The target is a bacterial alpha/beta fold hydrolase, or possibly one domain of it: MIDFLINEPTQPKGVNLILAHGAGASMDSAFMNTIAESVAADGIRVWRFEFPYMSERRSTGKKRPPNTQKVLLESWREAIRQVGDRLLQMGAADEPIVIGGKSMGGRMASLLADEVKPSGLICLGYPFHALGKPEKPRTEHLAEIATPTLILQGVRDPMGNQERVSEYSLSEMIELFWLQDGDHDLKPRVKSGVTHQDNMALASQRMVAFIKGLS

The starting design is a 93-residue minibinder: SDDASRREIDRILRQAGRVLERLRRIRAAMGGSRISRRRRRRLRRELNDGYGEFLRYALQLERRRGEASPEQKRAIEELMEAVDEVYRELRRR

Predicted starting complex, target first:
Amino acid sequence: MIDFLINEPTQPKGVNLILAHGAGASMDSAFMNTIAESVAADGIRVWRFEFPYMSERRSTGKKRPPNTQKVLLESWREAIRQVGDRLLQMGAADEPIVIGGKSMGGRMASLLADEVKPSGLICLGYPFHALGKPEKPRTEHLAEIATPTLILQGVRDPMGNQERVSEYSLSEMIELFWLQDGDHDLKPRVKSGVTHQDNMALASQRMVAFIKGLS
Amino acid sequence: SDDASRREIDRILRQAGRVLERLRRIRAAMGGSRISRRRRRRLRRELNDGYGEFLRYALQLERRRGEASPEQKRAIEELMEAVDEVYRELRRR
Repeated sequence: MIDFLINEPTQPKGVNLILAHGAGASMDSAFMNTIAESVAADGIRVWRFEFPYMSERRSTGKKRPPNTQKVLLESWREAIRQVGDRLLQMGAADEPIVIGGKSMGGRMASLLADEVKPSGLICLGYPFHALGKPEKPRTEHLAEIATPTLILQGVRDPMGNQERVSEYSLSEMIELFWLQDGDHDLKPRVKSGVTHQDNMALASQRMVAFIKGLS
Repeated sequence: SDDASRREIDRILRQAGRVLERLRRIRAAMGGSRISRRRRRRLRRELNDGYGEFLRYALQLERRRGEASPEQKRAIEELMEAVDEVYRELRRR
């Protein structure tokens, strides 16, 4: 049984987001808390979980490398199954489920999306290519993805900047939303005229609009 | 300072209003049953870009909401509703 961290909205709109963390930070990092709390404030129930390697880091205090892709995907499938079971027990089985995550967590969700057929997919800081390896993009499945998808990306993200990503052939189901001067954490440089808080607020507002537009 | 803030709110409302007009033109262009896949994809990108521009104005207006006149507060809400309506209609298409 997964130990979900749940953001219960005070005025629920009857829609759910399952949200996975990135490779280097827990489900309750400052970034993840900010996103989950903002989205929940607008009526969306948020279900956060940790991949096994991160749960081990939490319990032992020792660094662990991320799990293999096979294990990450199986953990994702289990999270979706358990949320579905919990919604059934709550009398909310008809509520839509959107899946998403930060960086690695979002990319793993994107690999499952057309299999699982959630109502939508959200990726924050998509790792289009490995750091320092722009010649090897991971975009093949994104060209044909059928799931409605929102990607919130920093213009200066070193794993997929605006100039480079604009050259990709992506499915028409994918909407890109660019955060001004943002890096992989959507964080702008001090001189940019925008703050990290600005970019996070814009990302959250765009996520809410996307989710509400699915129904 | 309230006068300066209210003048700035009026300026931002005018800019956001121009974005709304652009979004309405995009909606009209997408309404044809014979629009090609390529043209539809381009218009969706323009819609998404315009919605992003609107959200940046919306953030600026929200920061100044406490200094807005009652008339300005109503104009902000009406603008937000109009833009959301356009986006939801096109999103579901």

The site combines a target strand, around Glu175 to Leu179, with a helix bearing Asp198, Leu202, Arg206 and Ala209. The binder meets it with its second and third helices. All structures and binding effects here are computed rather than measured, and may be mistaken. Each candidate is built from and compared with the reference, the best design so far.

## Leu61Ala

Leu61, in the binder's second helix, makes no consistent contact with the target. Substituting alanine is predicted to diminish binding, and the complex can no longer be modelled reliably. Interface contacts don't explain this, though the leucine may support the binder's own fold.

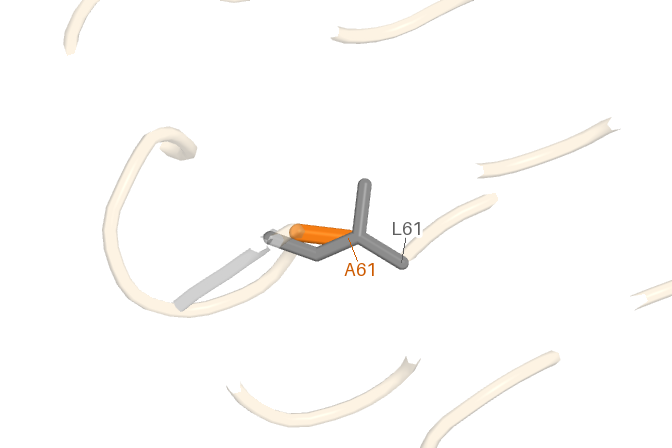
Leu61Ala overlaid on the reference pose, with the old side chain gray and the new one orange; target residues, otherwise blue, are too distant to appear. Throughout, dashed lines are the polar contacts of just the one model drawn; the text counts only contacts that most of the models share.

## Gly52Leu

This candidate puts leucine in place of the second helix's Gly52, which grazes target Phe177. It ranks lower, with no dependable placement on the target. A bulky, nonpolar side chain may fit poorly beside the strand's polar backbone.

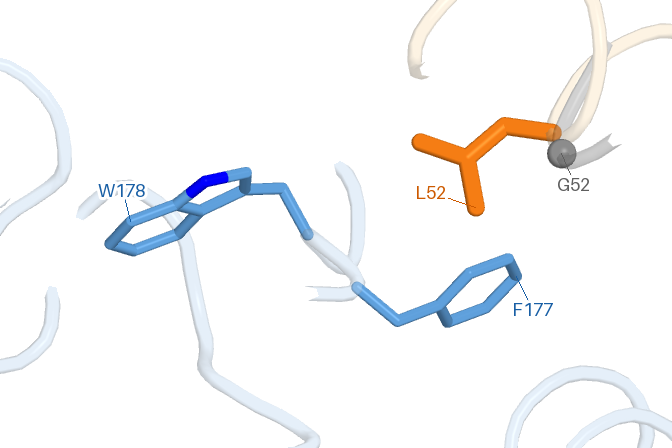
Gly52Leu with target Phe177 and Trp178.

## Arg56Ile

Arg56, a turn further along, rests against target Leu202. With isoleucine there, the modelled interaction gets weaker and the binder's position becomes uncertain. Isoleucine might seem a natural partner for leucine, but it may lack the reach and hydrogen-bonding ability useful here.

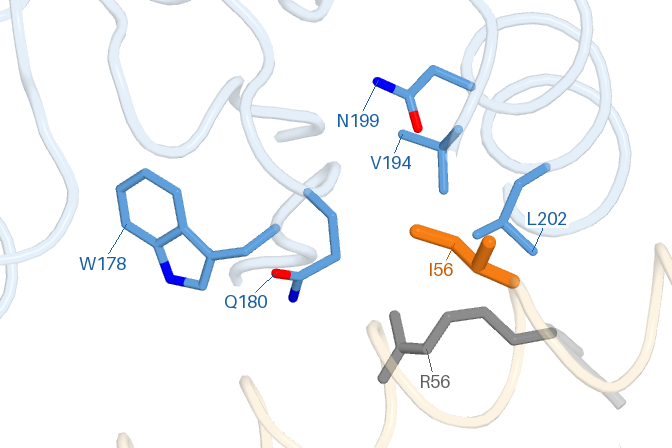
Arg56Ile with target Trp178, Gln180, Val194, Asn199 and Leu202.

## Arg92Ser

Near the end of the third helix, Arg92 hydrogen-bonds to the backbone of target Ser215. The serine candidate is expected to be a weaker binder. No trustworthy pose emerges, but serine is plausibly too short to reach the target's tail.

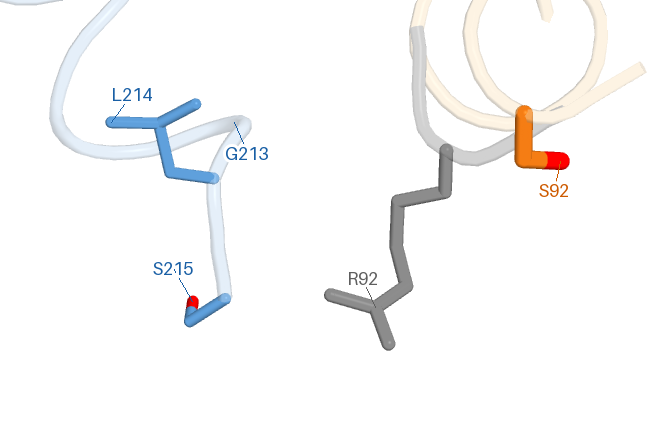
Arg92Ser with target Gly213, Leu214 and Ser215.

## Tyr51Phe

Tyr51, in the second helix, lies against target Arg206 and Ala209, and phenylalanine removes only its hydroxyl. The substitution is predicted to boost binding, and this candidate becomes the reference.

The ring keeps the same partners. Elsewhere, binder Leu59 gains contact with target Ala201, while binder Arg92 loses its bond to Ser215. A plain ring probably suits the nonpolar patch formed by alanine and the arginine's carbon chain.

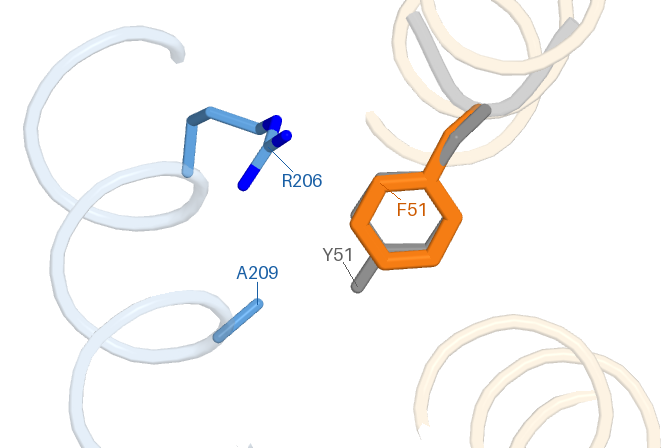
Tyr51Phe with target Arg206 and Ala209.

## Gly52Asn

In the new reference, Gly52 brushes target Phe177 and Leu202. With asparagine in its place, the candidate ranks about the same and is not adopted.

Asn52 hydrogen-bonds to the target's Leu176 backbone and Arg206 and leans on Phe177, while binder Arg56 gains a bond to the Trp178 backbone. Lost packing may offset these gains: binder Leu55, Leu59 and Tyr87 no longer nestle against Leu202, Ala201 and Arg206, respectively.

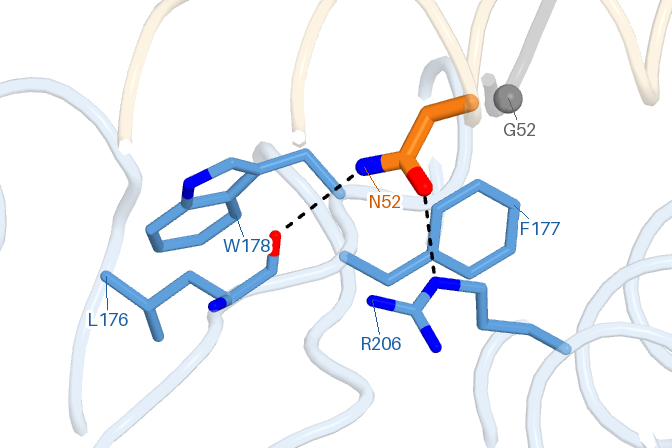
Gly52Asn with target Leu176, Phe177, Trp178 and Arg206.

## Arg56Tyr, Asp84Glu and Arg88Val

Arg56Tyr replaces a residue resting on target Leu202. In the third helix, Asp84Glu changes one with no regular target partner, and Arg88Val one that skims target Gly213. The candidate ranks far lower and yields no reliable pose. This result alone cannot assign blame to any one substitution.

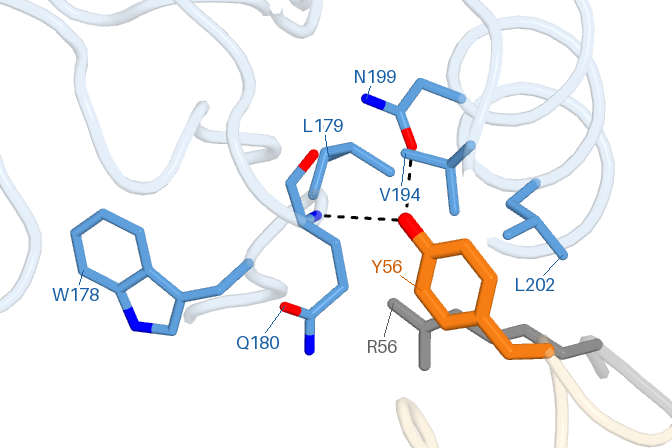
Arg56Tyr in the combined candidate, with target Trp178, Leu179, Gln180, Val194, Asn199 and Leu202.

## Arg56Tyr alone

Here the only change is tyrosine for Arg56, the neighbour of target Leu202. The modelled interaction gets weaker, so the reference still carries just Tyr51Phe.

Tyr56 contacts target Leu179, Gln180, Val194 and Leu202, and hydrogen-bonds to Asn199 and the Gln180 backbone. But the binder shifts. Its Leu55 trades Leu202 for Phe177 and its Leu59 reaches Asp198, while its Asn48 loses a bond to Arg206 and its Phe51 leaves Ala209. Accommodating the ring seems to cost more than the new contacts return.

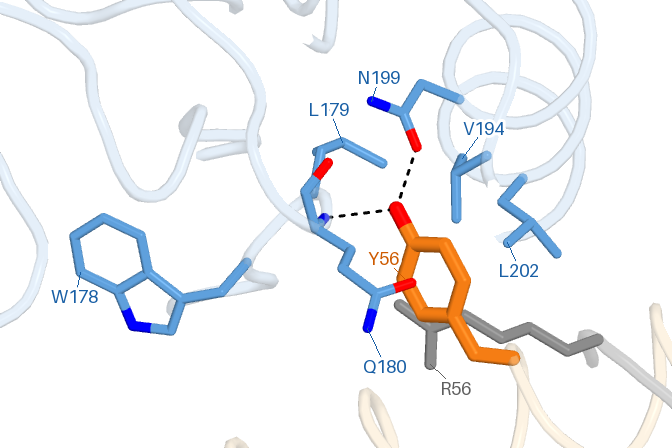
Arg56Tyr alone, with target Trp178, Leu179, Gln180, Val194, Asn199 and Leu202.

## Glu62Gln

Glu62, in the second helix, has no lasting target contact, and glutamine removes its charge. Predicted binding is essentially unchanged, and the reference stays. Gln62 only grazes target Gln205, suggesting a position too peripheral for this change to matter.

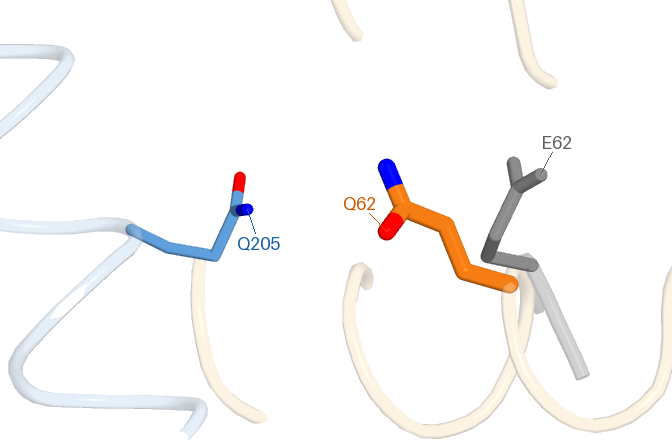
Glu62Gln with target Gln205.

## Gly52Asn, Met80Phe and Asp84Glu

Gly52Asn, at the glycine lightly touching target Phe177 and Leu202, now comes with Met80Phe and Asp84Glu, at third-helix positions without persistent target contacts. The candidate ranks higher, and all three substitutions enter the reference.

Asn52 again meets Phe177 and bonds to the Leu176 backbone and Arg206, and binder Arg56 again reaches the Trp178 backbone. Binder Leu55 and Tyr87 lose the same packing as before, but Leu59 loses none. Phe80 and Glu84 stay clear of the target. Since Asn52 alone makes little difference, one or both probably contribute, perhaps by settling the helices, though the contacts don't show how.

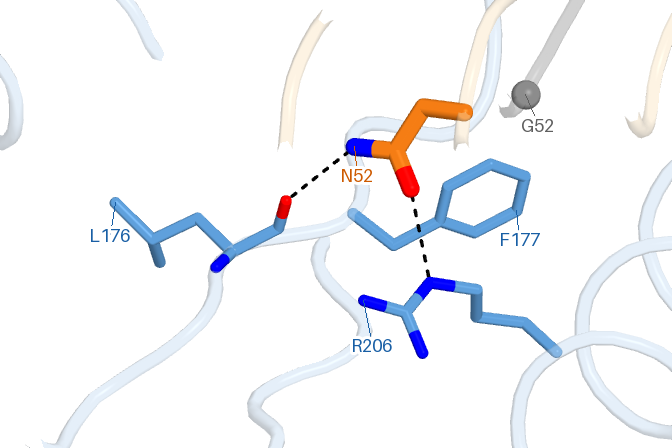
Gly52Asn in the combined candidate, with target Leu176, Phe177 and Arg206.

## Tyr87Ile

Tyr87, in the third helix, hydrogen-bonds to target Glu175 and Arg206. Replacing it with isoleucine is predicted to diminish binding, so tyrosine stays. Ile87 makes no sustained target contact, probably because it has neither the length nor the hydroxyl to bridge those charged residues.

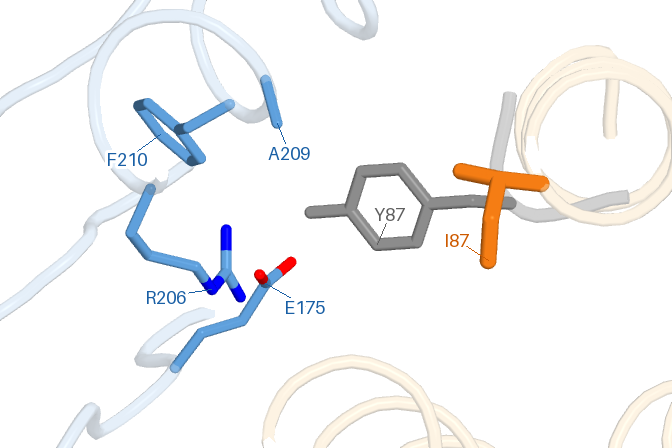
Tyr87Ile with target Glu175, Arg206, Ala209 and Phe210.

## Arg88Val

Next door, Arg88 makes only glancing contact with target Gly213. The valine candidate is expected to be a stronger binder and becomes the reference.

Val88 sits against target Lys212 and Gly213. Binder Glu84 now forms a salt bridge with Lys212, and binder Tyr87 settles against Arg206 and Ala209. Removing a long, positive side chain near a lysine may ease repulsion and let the helices fit more closely.

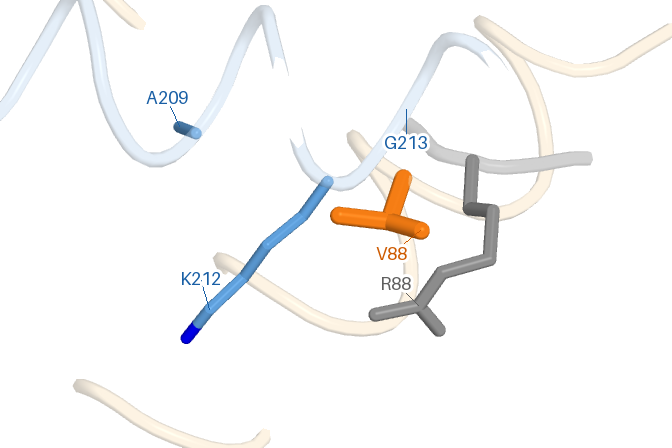
Arg88Val with target Ala209, Lys212 and Gly213.

## Arg56Tyr on the current reference

Binder Arg56 now hydrogen-bonds to the backbone of target Trp178. With tyrosine substituted, the modelled interaction gets stronger, and the change is carried forward.

Tyr56 lies against target Phe177, Gln180 and Leu202 and bonds to the backbones of Trp178 and Gln180, with no contacts lost elsewhere. Unlike the earlier single-substitution candidate, this one has Asn52, Phe80, Glu84 and Val88. Asn52's hold on the strand may let the ring fit without displacing the binder, but no candidate isolates that effect.

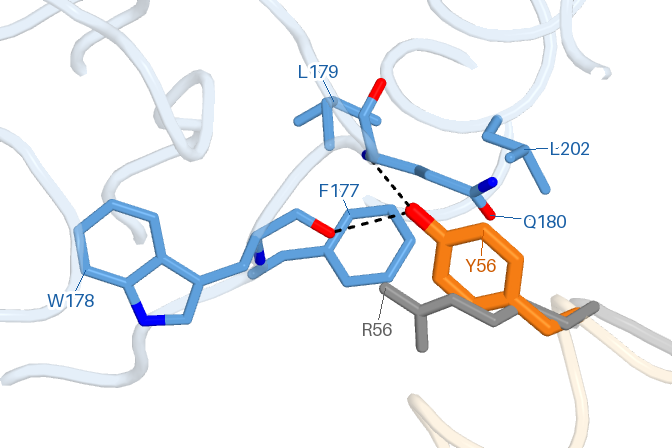
Arg56Tyr with target Phe177, Trp178, Leu179, Gln180 and Leu202.

## Pro70Asp

Pro70 sits at the start of the third helix, away from the target. The aspartate candidate ranks level with the reference and is not kept. Asp70 also finds no target partner, which likely explains the indifference.

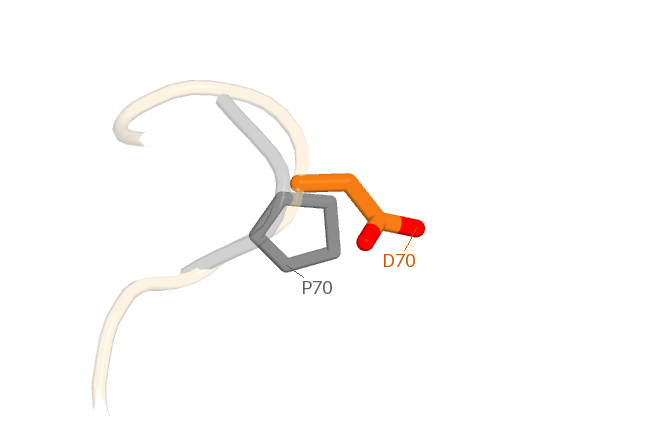
Pro70Asp, with no target residue near enough to draw.

## Leu59Phe

Leu59, in the second helix, fits against target Asp198 and Leu202. Enlarging it to phenylalanine is predicted to diminish binding sharply, so leucine stays. Phe59 keeps Leu202 but loses Asp198. That loss seems small for such a drop, and the rigid ring may also be too bulky for the space.

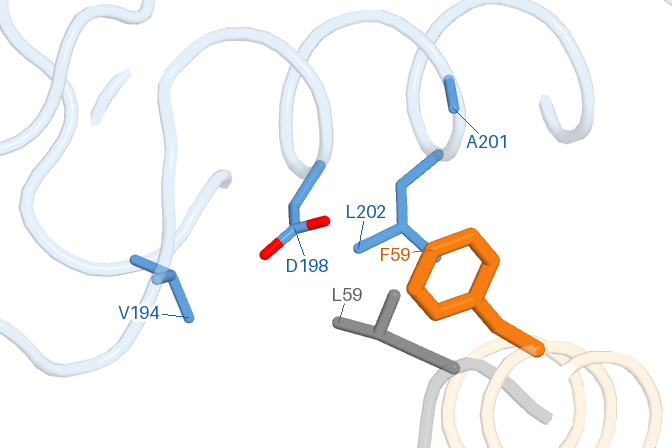
Leu59Phe with target Val194, Asp198, Ala201 and Leu202.

## The resulting design

The best design carries Tyr51Phe, Gly52Asn, Arg56Tyr, Met80Phe, Asp84Glu and Arg88Val. It ranks far higher than the start, and its interface is modelled with confidence.

Its sequence is: SDDASRREIDRILRQAGRVLERLRRIRAAMGGSRISRRRRRRLRRELNDGFNEFLYYALQLERRRGEASPEQKRAIEELFEAVEEVYVELRRR

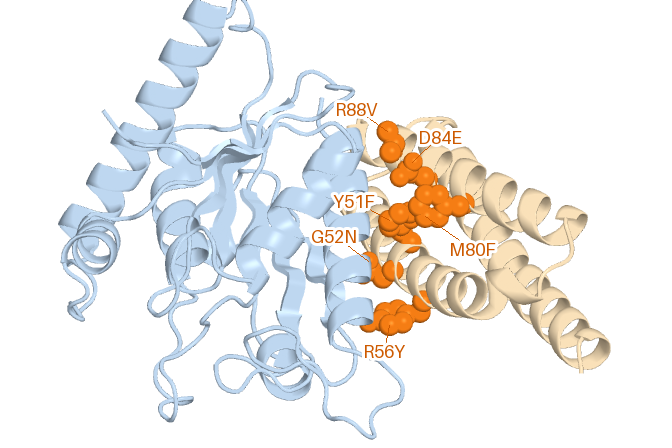
The whole complex, with the target pale blue, the binder pale orange and side chains that differ from the start as orange spheres.

## What this target wants

Along the binder's second helix, the predictions favor hydrogen bonds to the target strand's backbone: asparagines at 48 and 52 for Leu176 (and nearby Arg206), and tyrosine at 56 for Trp178 and Gln180. Context matters, since Asn52 and Tyr56 improve the ranking only in the company of other substitutions. Against the target helix, the favored design places nonpolar Phe51, Leu55 and Leu59, flanked by salt bridges from binder Arg41 to Glu172 and binder Arg63 to Asp198.

On the third helix, the predictions favor tyrosine at 87 to bridge target Glu175 and Arg206, and compact valine at 88, with Glu84 pairing with target Lys212. Binder Arg91 pairs with Glu175, and the long Arg92 reaches the backbone near the target's end.

They argue against leucine at 52, isoleucine at 56 or 87, phenylalanine at 59 and serine at 92. They also disfavor trimming binder Leu61 to alanine, even though it lies outside the interface.